# Side-chain choices for a minibinder against L-2,4-diaminobutyric acid acetyltransferase

This site on L-2,4-diaminobutyric acid acetyltransferase from Bacilli poses a mixed chemical problem: a binder must cover a patch rich in aromatic side chains while accommodating the polar and charged groups around it. Here, variants of a 71-residue helical minibinder are ranked against the baseline, meaning the best design so far. All structures and binding outcomes are computed predictions, not measurements.

Target sequence: MTEDVKNYQFDVPEKTDGAAAYELIEEIPILDLNSSYSYLLWCEFFNETSVVVKDGEDTVGFISGFIKPASPDTLFIWQVAVAESERGQGLATRMIDHILERRVCRDVEYIEATVSPSNKPSQKLFKGFAKKKQVPCDTSVCFDEDDFPGEENDHEQENKFRIGPLK

Starting binder: SYADMQREMLELLQEMRADLANSEYPKMTEKQRAEYLAAYDRLIAKAKNGEITYVDAEELLMMAIRIEKHR

Predicted complex (target, then binder):
Amino acid sequence: MTEDVKNYQFDVPEKTDGAAAYELIEEIPILDLNSSYSYLLWCEFFNETSVVVKDGEDTVGFISGFIKPASPDTLFIWQVAVAESERGQGLATRMIDHILERRVCRDVEYIEATVSPSNKPSQKLFKGFAKKKQVPCDTSVCFDEDDFPGEENDHEQENKFRIGPLK
Amino acid sequence: SYADMQREMLELLQEMRADLANSEYPKMTEKQRAEYLAAYDRLIAKAKNGEITYVDAEELLMMAIRIEKHR
């Protein structure tokens, strides 16, 4: 049985990648689609800690992330998106590795993310990444601290993943 | 460049402010709308003065996400 390996291009996003990131997330039902402006912000101002993956002209992967200002040894990953047709190729792990190899991440020792309990694929991703790197993965429960009234507040509790030290 | 960052941030801020001012957000109170518009005005003033930082960009990102929840 022959396994075909696609020629993925991993790049730092540019501002023009924001629309493609939006469209990718729009096609992934388990991800929250954020304001189109947020994807422009990711690709323009947080581009060095974000990544886009292309297969030819198609955008098939995207990670948005930033180094926490108060904890500059920590990369926070906001969203991880992989086109459904491209699953099973290890793209999510490869995208995280691509970000970590950048000069801006030279002092990063931890990855953090918050993931809804219902988003099992993302939970498995972060646990699997830590296992592959042979590093600790601490999980804890946290609450969304929005200012919304309590009676409408049926937000899922968030699971905080902290992976590292990545040494 | 730094100057390019300030100009591009200013353009984006102005678009986002206009969208908030001209769109319906049924789940947003008048007080919340006023607070978001004031925050945009502060960031616009910073961009015009060349003072936008990445901390400001993070604030803007979080604000854009919160505003969308009010649609």

At the start, binder helix 1 lies against target Y37, L41, E44 and F45. Binder helix 3 spans target F46, P69 and W78, with its L61 nestled among target S38, L41, W42 and F46. Every mutation is in the binder.

## Step 1: Y54L

In the model, Y54L renders the binder no more or less sticky toward the target. The helix 3 tyrosine rests on target F45, whereas leucine only grazes F45 and F46. The ring apparently contributes little in this pose, and the baseline keeps Y54.

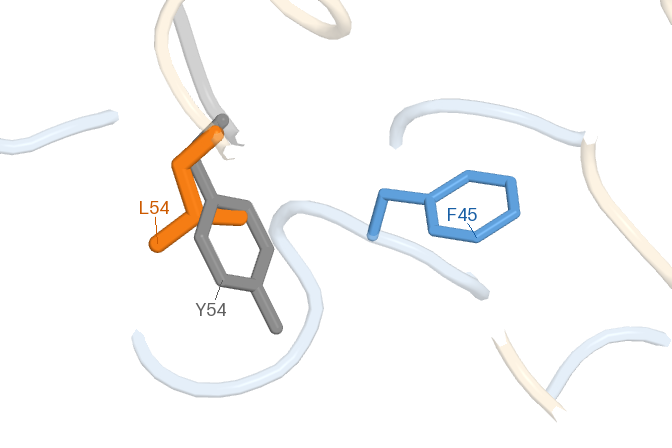
Y54L beside target F45, with the old side chain gray, the new one orange and target residues blue. Here and below, any dashes link polar atoms that lie close in one sampled model; some don't hold up in repeat predictions, and the text doesn't count them.

## Step 2: E15F

As the model sees it, E15F is a loss for binding. The helix 1 glutamate just brushes target Y37, and with phenylalanine the binder cannot be placed reliably. A large nonpolar ring may suit this peripheral position poorly, though no contacts confirm it. E15 stays.

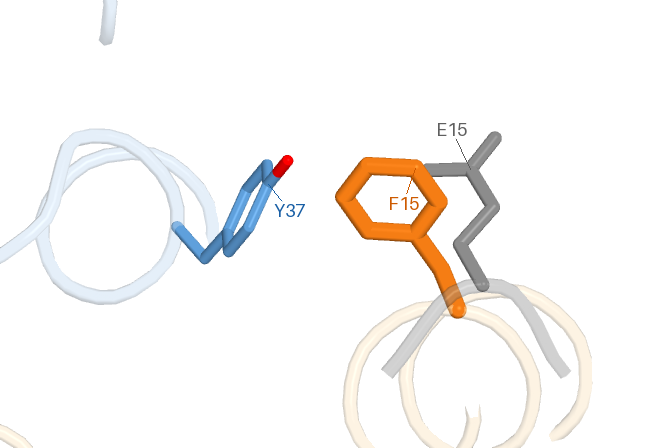
E15F beside target Y37.

## Step 3: L60V

Computed for L60V: much tighter binding to the target. Both side chains reach target L41 from helix 3, so the differences lie elsewhere. Binder Y54 trades target F45 for F46 and hydrogen-bonds to the backbone of target I67, while binder I65 gains target S38. The shorter valine plausibly lets the helix settle into a better fit. L60V enters the baseline.

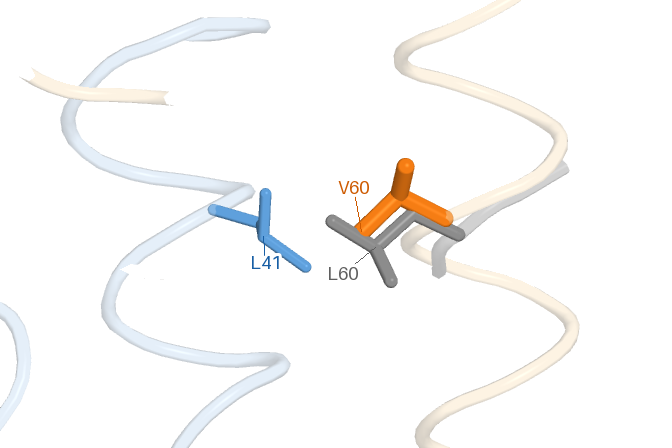
L60V beside target L41.

## Step 4: E58D and I65F

In the prediction, E58D and I65F together render the binder far less sticky. In the baseline, binder E58 meets target F66 and P69, and binder I65 meets target N34, S38 and W78. The variant has no dependable pose. The shorter acid may place its charge badly, or the ring may crowd its neighbors, but the effects cannot be separated. Neither mutation is kept.

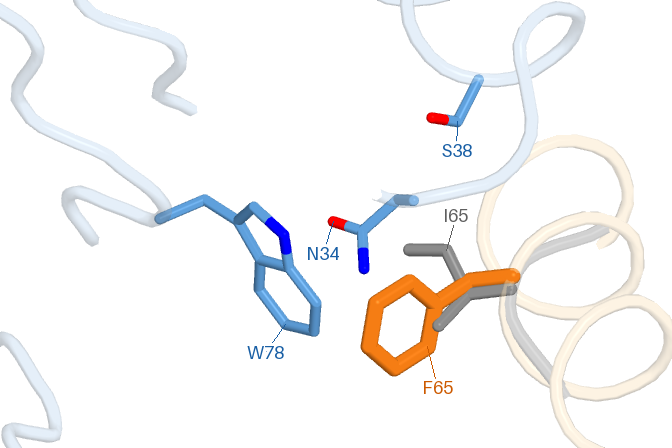
I65F with target N34, S38 and W78, the variant laid onto the earlier design's pose.

## Step 5: A64L

By the model's reckoning, A64L is a large loss for binding. The helix 3 alanine scarcely reaches target S35, Y37 and S38, and leucine presses against them. However, binder Y54 loses its hydrogen bond to target I67, and binder I65 loses target N34 and S38. The added bulk seems to prop the helix out of position, so A64 stays.

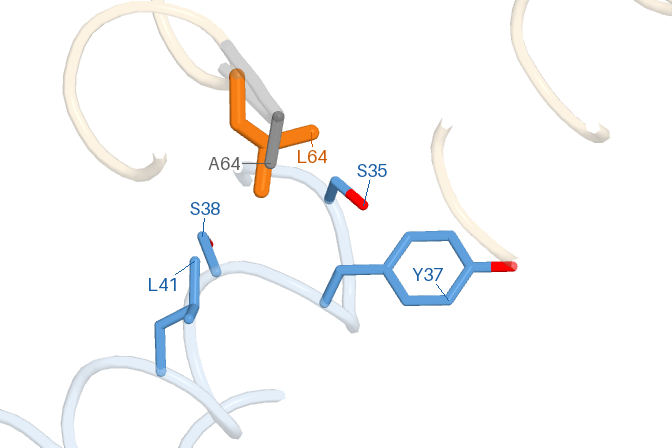
A64L with target S35, Y37, S38 and L41.

## Step 6: K69Q

Computed for K69Q: weaker binding to the target. Near the end of helix 3, lysine makes glancing contact with target E151, while glutamine finds no lasting partner. So faint a contact does not explain the decline. The baseline retains K69.

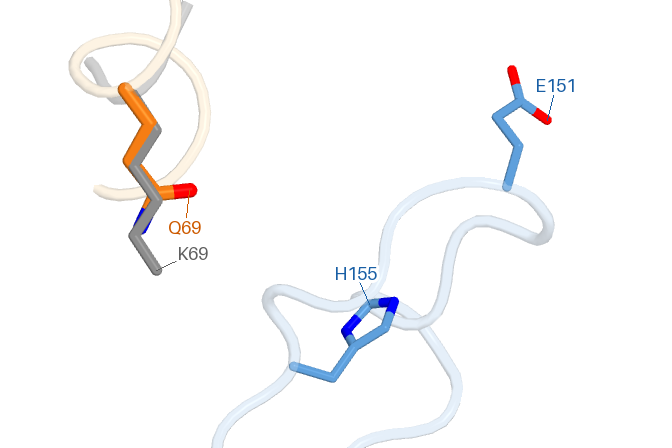
K69Q with target E151 and H155.

## Step 7: M5I and A64L

As modelled, M5I with A64L leaves the binder far less sticky. Isoleucine preserves methionine's contact with target F45, and leucine bears on target Y37 and S38. Meanwhile binder L12 leaves target Y37 and L41, and binder I65 leaves target N34. A64L is the likely cause, given its showing alone, and the effect of M5I is unresolved. Both are dropped.

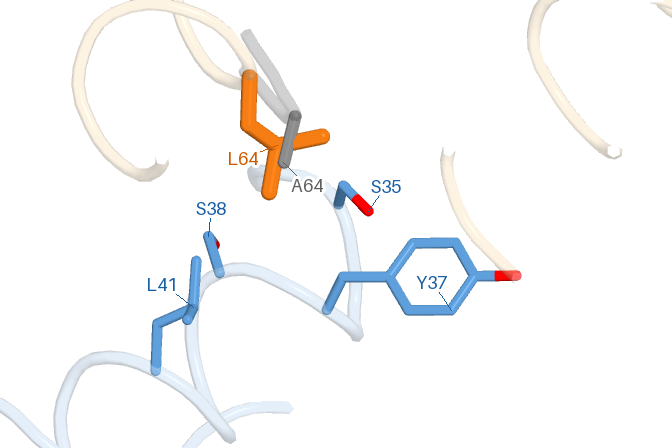
A64L in the paired variant, with target S35, Y37, S38 and L41.

## Step 8: R66H

In the model's view, R66H is a non-event for binding. The helix 3 arginine skims target E151, and histidine skims target D146 instead. Exchanging one marginal contact for another appears to matter little, and R66 remains.

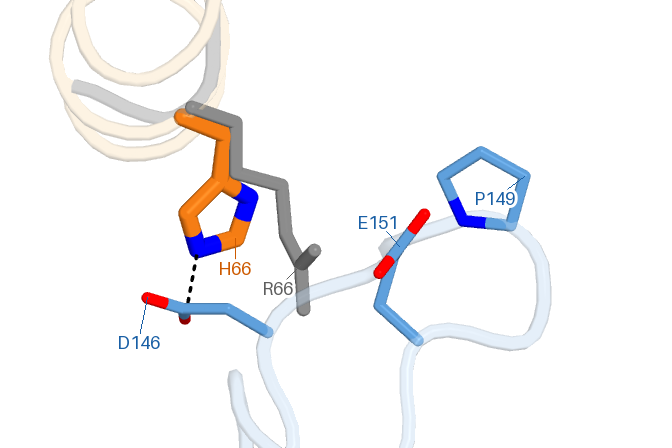
R66H with target D146, P149 and E151.

## Step 9: E8Y

Computed for E8Y: much weaker binding. The helix 1 glutamate lies against target E44, bringing like charges together. Tyrosine removes that charge, yet the complex has no trustworthy pose. Its rigid ring may fit poorly here, outweighing any relief from repulsion. The mutation is not carried forward.

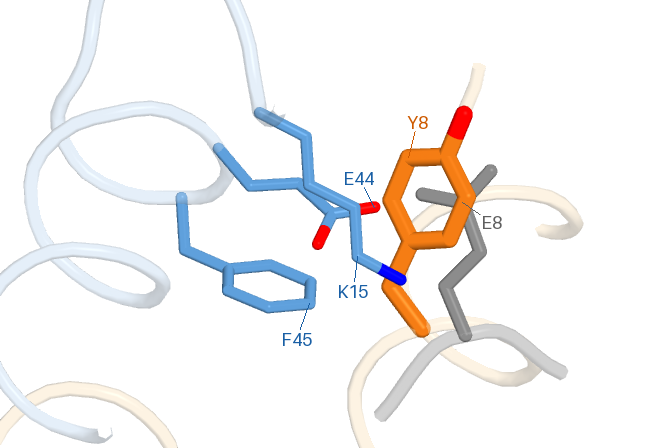
E8Y with target K15, E44 and F45, the variant laid onto the earlier design's pose.

## Step 10: E58M

In the prediction, E58M makes the binder far stickier toward the target. Methionine keeps glutamate's contacts with target F66 and P69 and also reaches F46. A carboxylate is costly to withdraw from water, so removing it from this nonpolar patch plausibly helps, perhaps more than the added packing does. E58M joins L60V in the baseline.

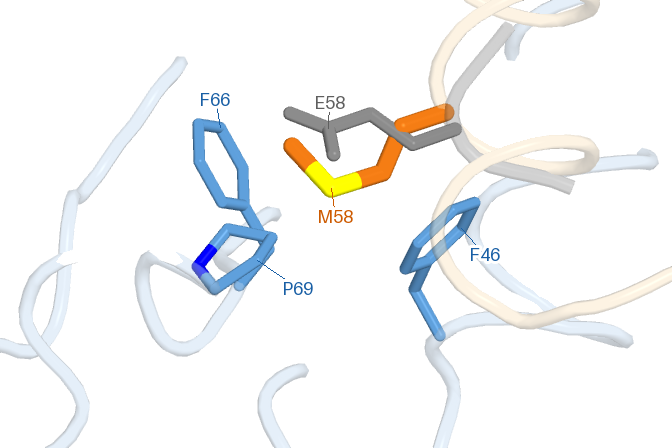
E58M with target F46, F66 and P69.

## Step 11: Q32N

As the model reads it, Q32N is neutral for binding. From helix 2, glutamine lightly touches target G150 and E151, and the shorter asparagine lightly touches target P149. Both amides seem too peripheral to contribute much. Q32 stays.

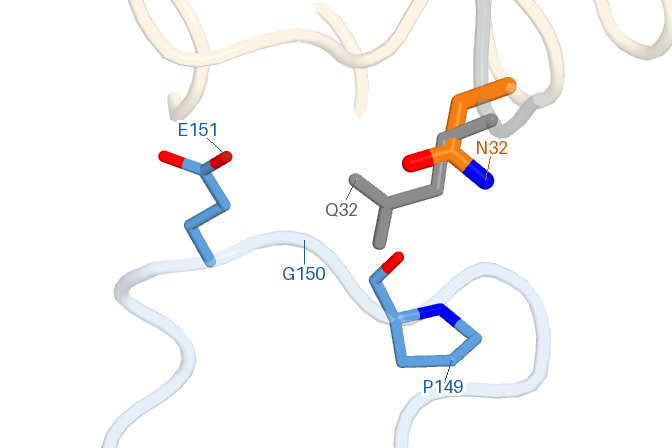
Q32N with target P149, G150 and E151.

## Step 12: E8Q and Q32M

Computed for E8Q with Q32M: essentially unaltered binding. Binder Q8 replaces the repulsion from target E44 with a hydrogen bond and also meets target F45. Binder M32 gives up the faint contacts with target G150 and E151. The better-looking chemistry at position 8 brings no net benefit in this pair, and neither mutation is kept.

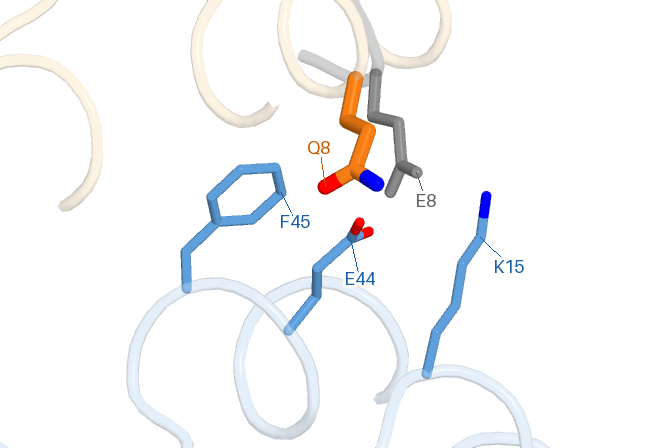
E8Q with target K15, E44 and F45.

## Step 13: M16Y

In the model, M16Y renders the binder much less sticky. The helix 1 methionine lies against target Y37, and the tyrosine variant yields no reliable arrangement. A flexible chain can probably mold itself to the target's ring where a bulky, rigid one cannot. M16 stays.

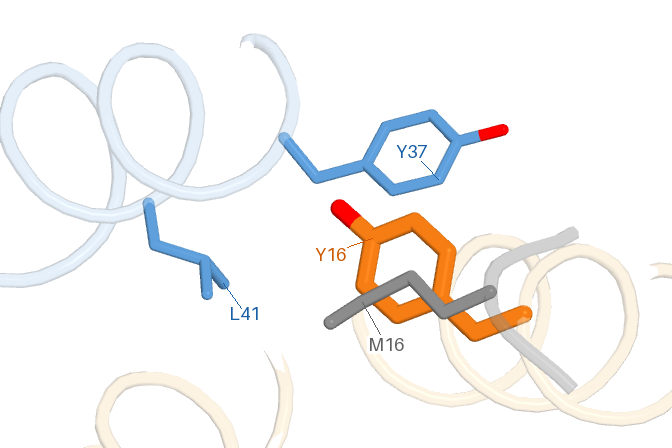
M16Y with target Y37 and L41.

## Step 14: E8R and M62F

By the model's account, E8R with M62F is a gain for binding. Arginine turns the repulsion from target E44 into a salt bridge and lies along target F45 and K15, despite the lysine's like charge. On helix 3, phenylalanine keeps methionine's contact with target W78 and adds W42 and F66. Binder M16 also gains target L41, while binder L12 loses target Y37.

Charge pairing and aromatic packing are both plausible contributors, but neither mutation is tested alone. Both enter the baseline.

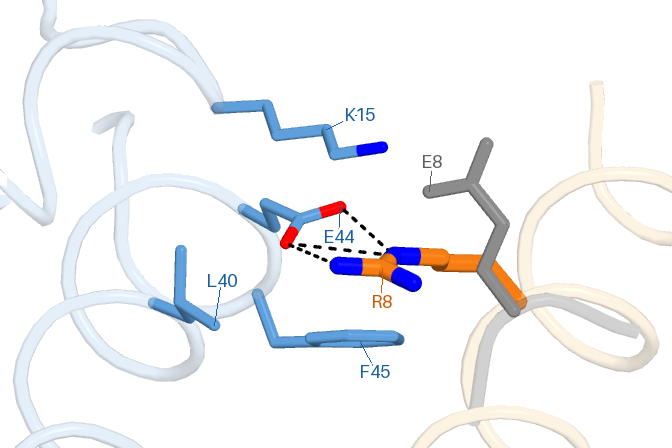
E8R with target K15, L40, E44 and F45.

## Step 15: R66A

Computed for R66A: about the same binding. Arginine only grazes target E151, and alanine makes no persistent contact. Losing most of the side chain at no evident cost suggests that it does little for the interface. The baseline is unchanged.

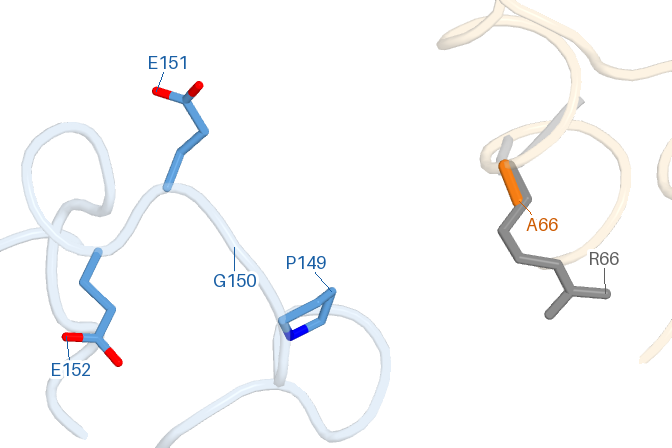
R66A with target P149, G150, E151 and E152.

## Step 16: K69I

As predicted by the model, K69I leaves the binder about as sticky as before. Lysine's slight contact with target E151 gives way to equally slight ones with target D154 and H155. Isoleucine is uncharged, like the glutamine in step 6, so charge loss alone is a poor explanation for that earlier decline, although the baselines differ. K69 remains.

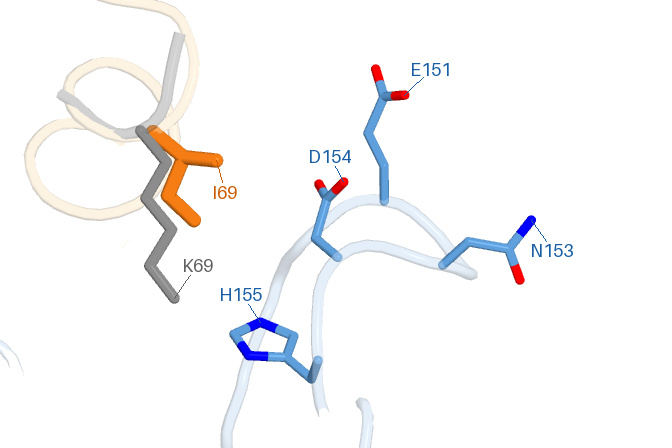
K69I with target E151, N153, D154 and H155.

## Step 17: M58N

As the model sees it, M58N is a non-event for binding. Asparagine keeps target P69 but loses methionine's contacts with target F46 and F66, and binder V55 also leaves P69. This tolerance suggests that E58M helps mainly by removing a negative charge. Alternatively, binder F62, now against target F66, may make the packing dispensable. M58 stays.

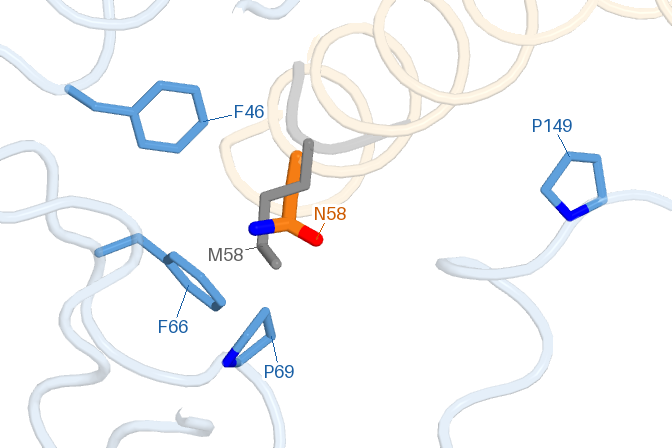
M58N with target F46, F66, P69 and P149.

## Step 18: R66K

Computed for R66K: little change in binding. Lysine preserves the positive charge but loses arginine's fleeting contact with target E151. As with histidine and alanine, the result points to a permissive position. R66 is retained.

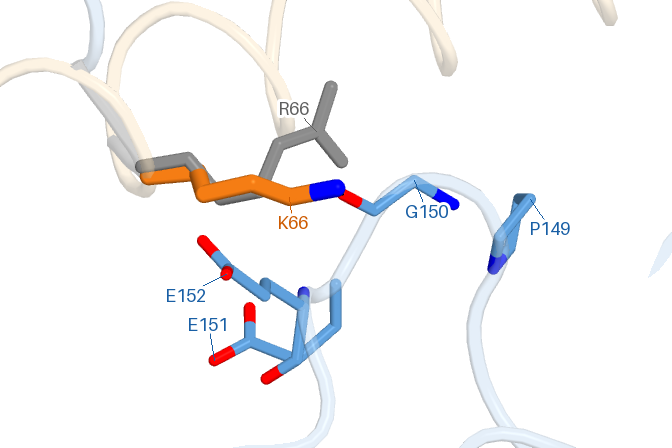
R66K with target P149, G150, E151 and E152.

## The design with E8R, E58M, L60V and M62F

The best design overall is the baseline set in step 14. It is predicted to bind far better than the start, and its interface is modelled with confidence.

Final binder: SYADMQRRMLELLQEMRADLANSEYPKMTEKQRAEYLAAYDRLIAKAKNGEITYVDAMEVLFMAIRIEKHR

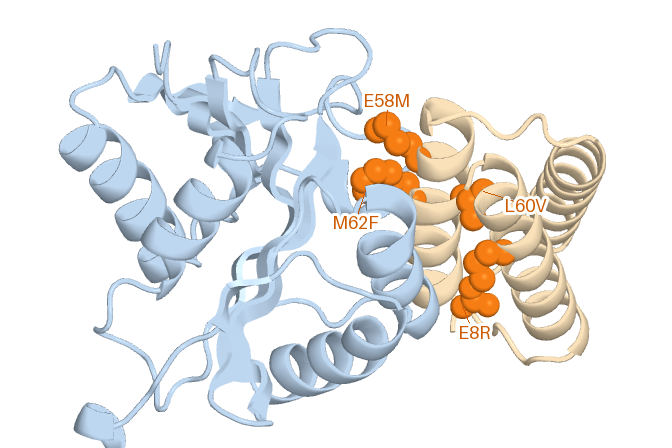
The whole final complex, with the target pale blue, the binder pale orange and side chains that differ from the start as orange spheres.

## What this target wants from a binder

The predictions favor a largely nonpolar face on helices 1 and 3. On helix 1, binder M5, M9, L12 and M16 cover target Y37, L41 and F45. On helix 3, binder L61, F62 and I65 cover target W42, F46, F66 and W78, while binder Y54 hydrogen-bonds to the backbone of target I67. Several of these roles rest on modelled contacts alone.

The clearest computed preferences in the binder are a compact valine at 60, a small residue at 64 and an uncharged one at 58, where methionine and asparagine fare similarly. Arginine at 8, facing target E44, and phenylalanine at 62, among the target's rings, are favored as a pair. Binder positions 32 and 66 appear tolerant.

The predictions disfavor leucine at binder position 64, an acid at 58, glutamine at 69 and the aromatic replacements tried at 8, 15 and 16. Phenylalanine at 65 is suspect, though seen only alongside E58D. Added bulk is best avoided wherever its new contacts come at the cost of how the whole helix sits on the target.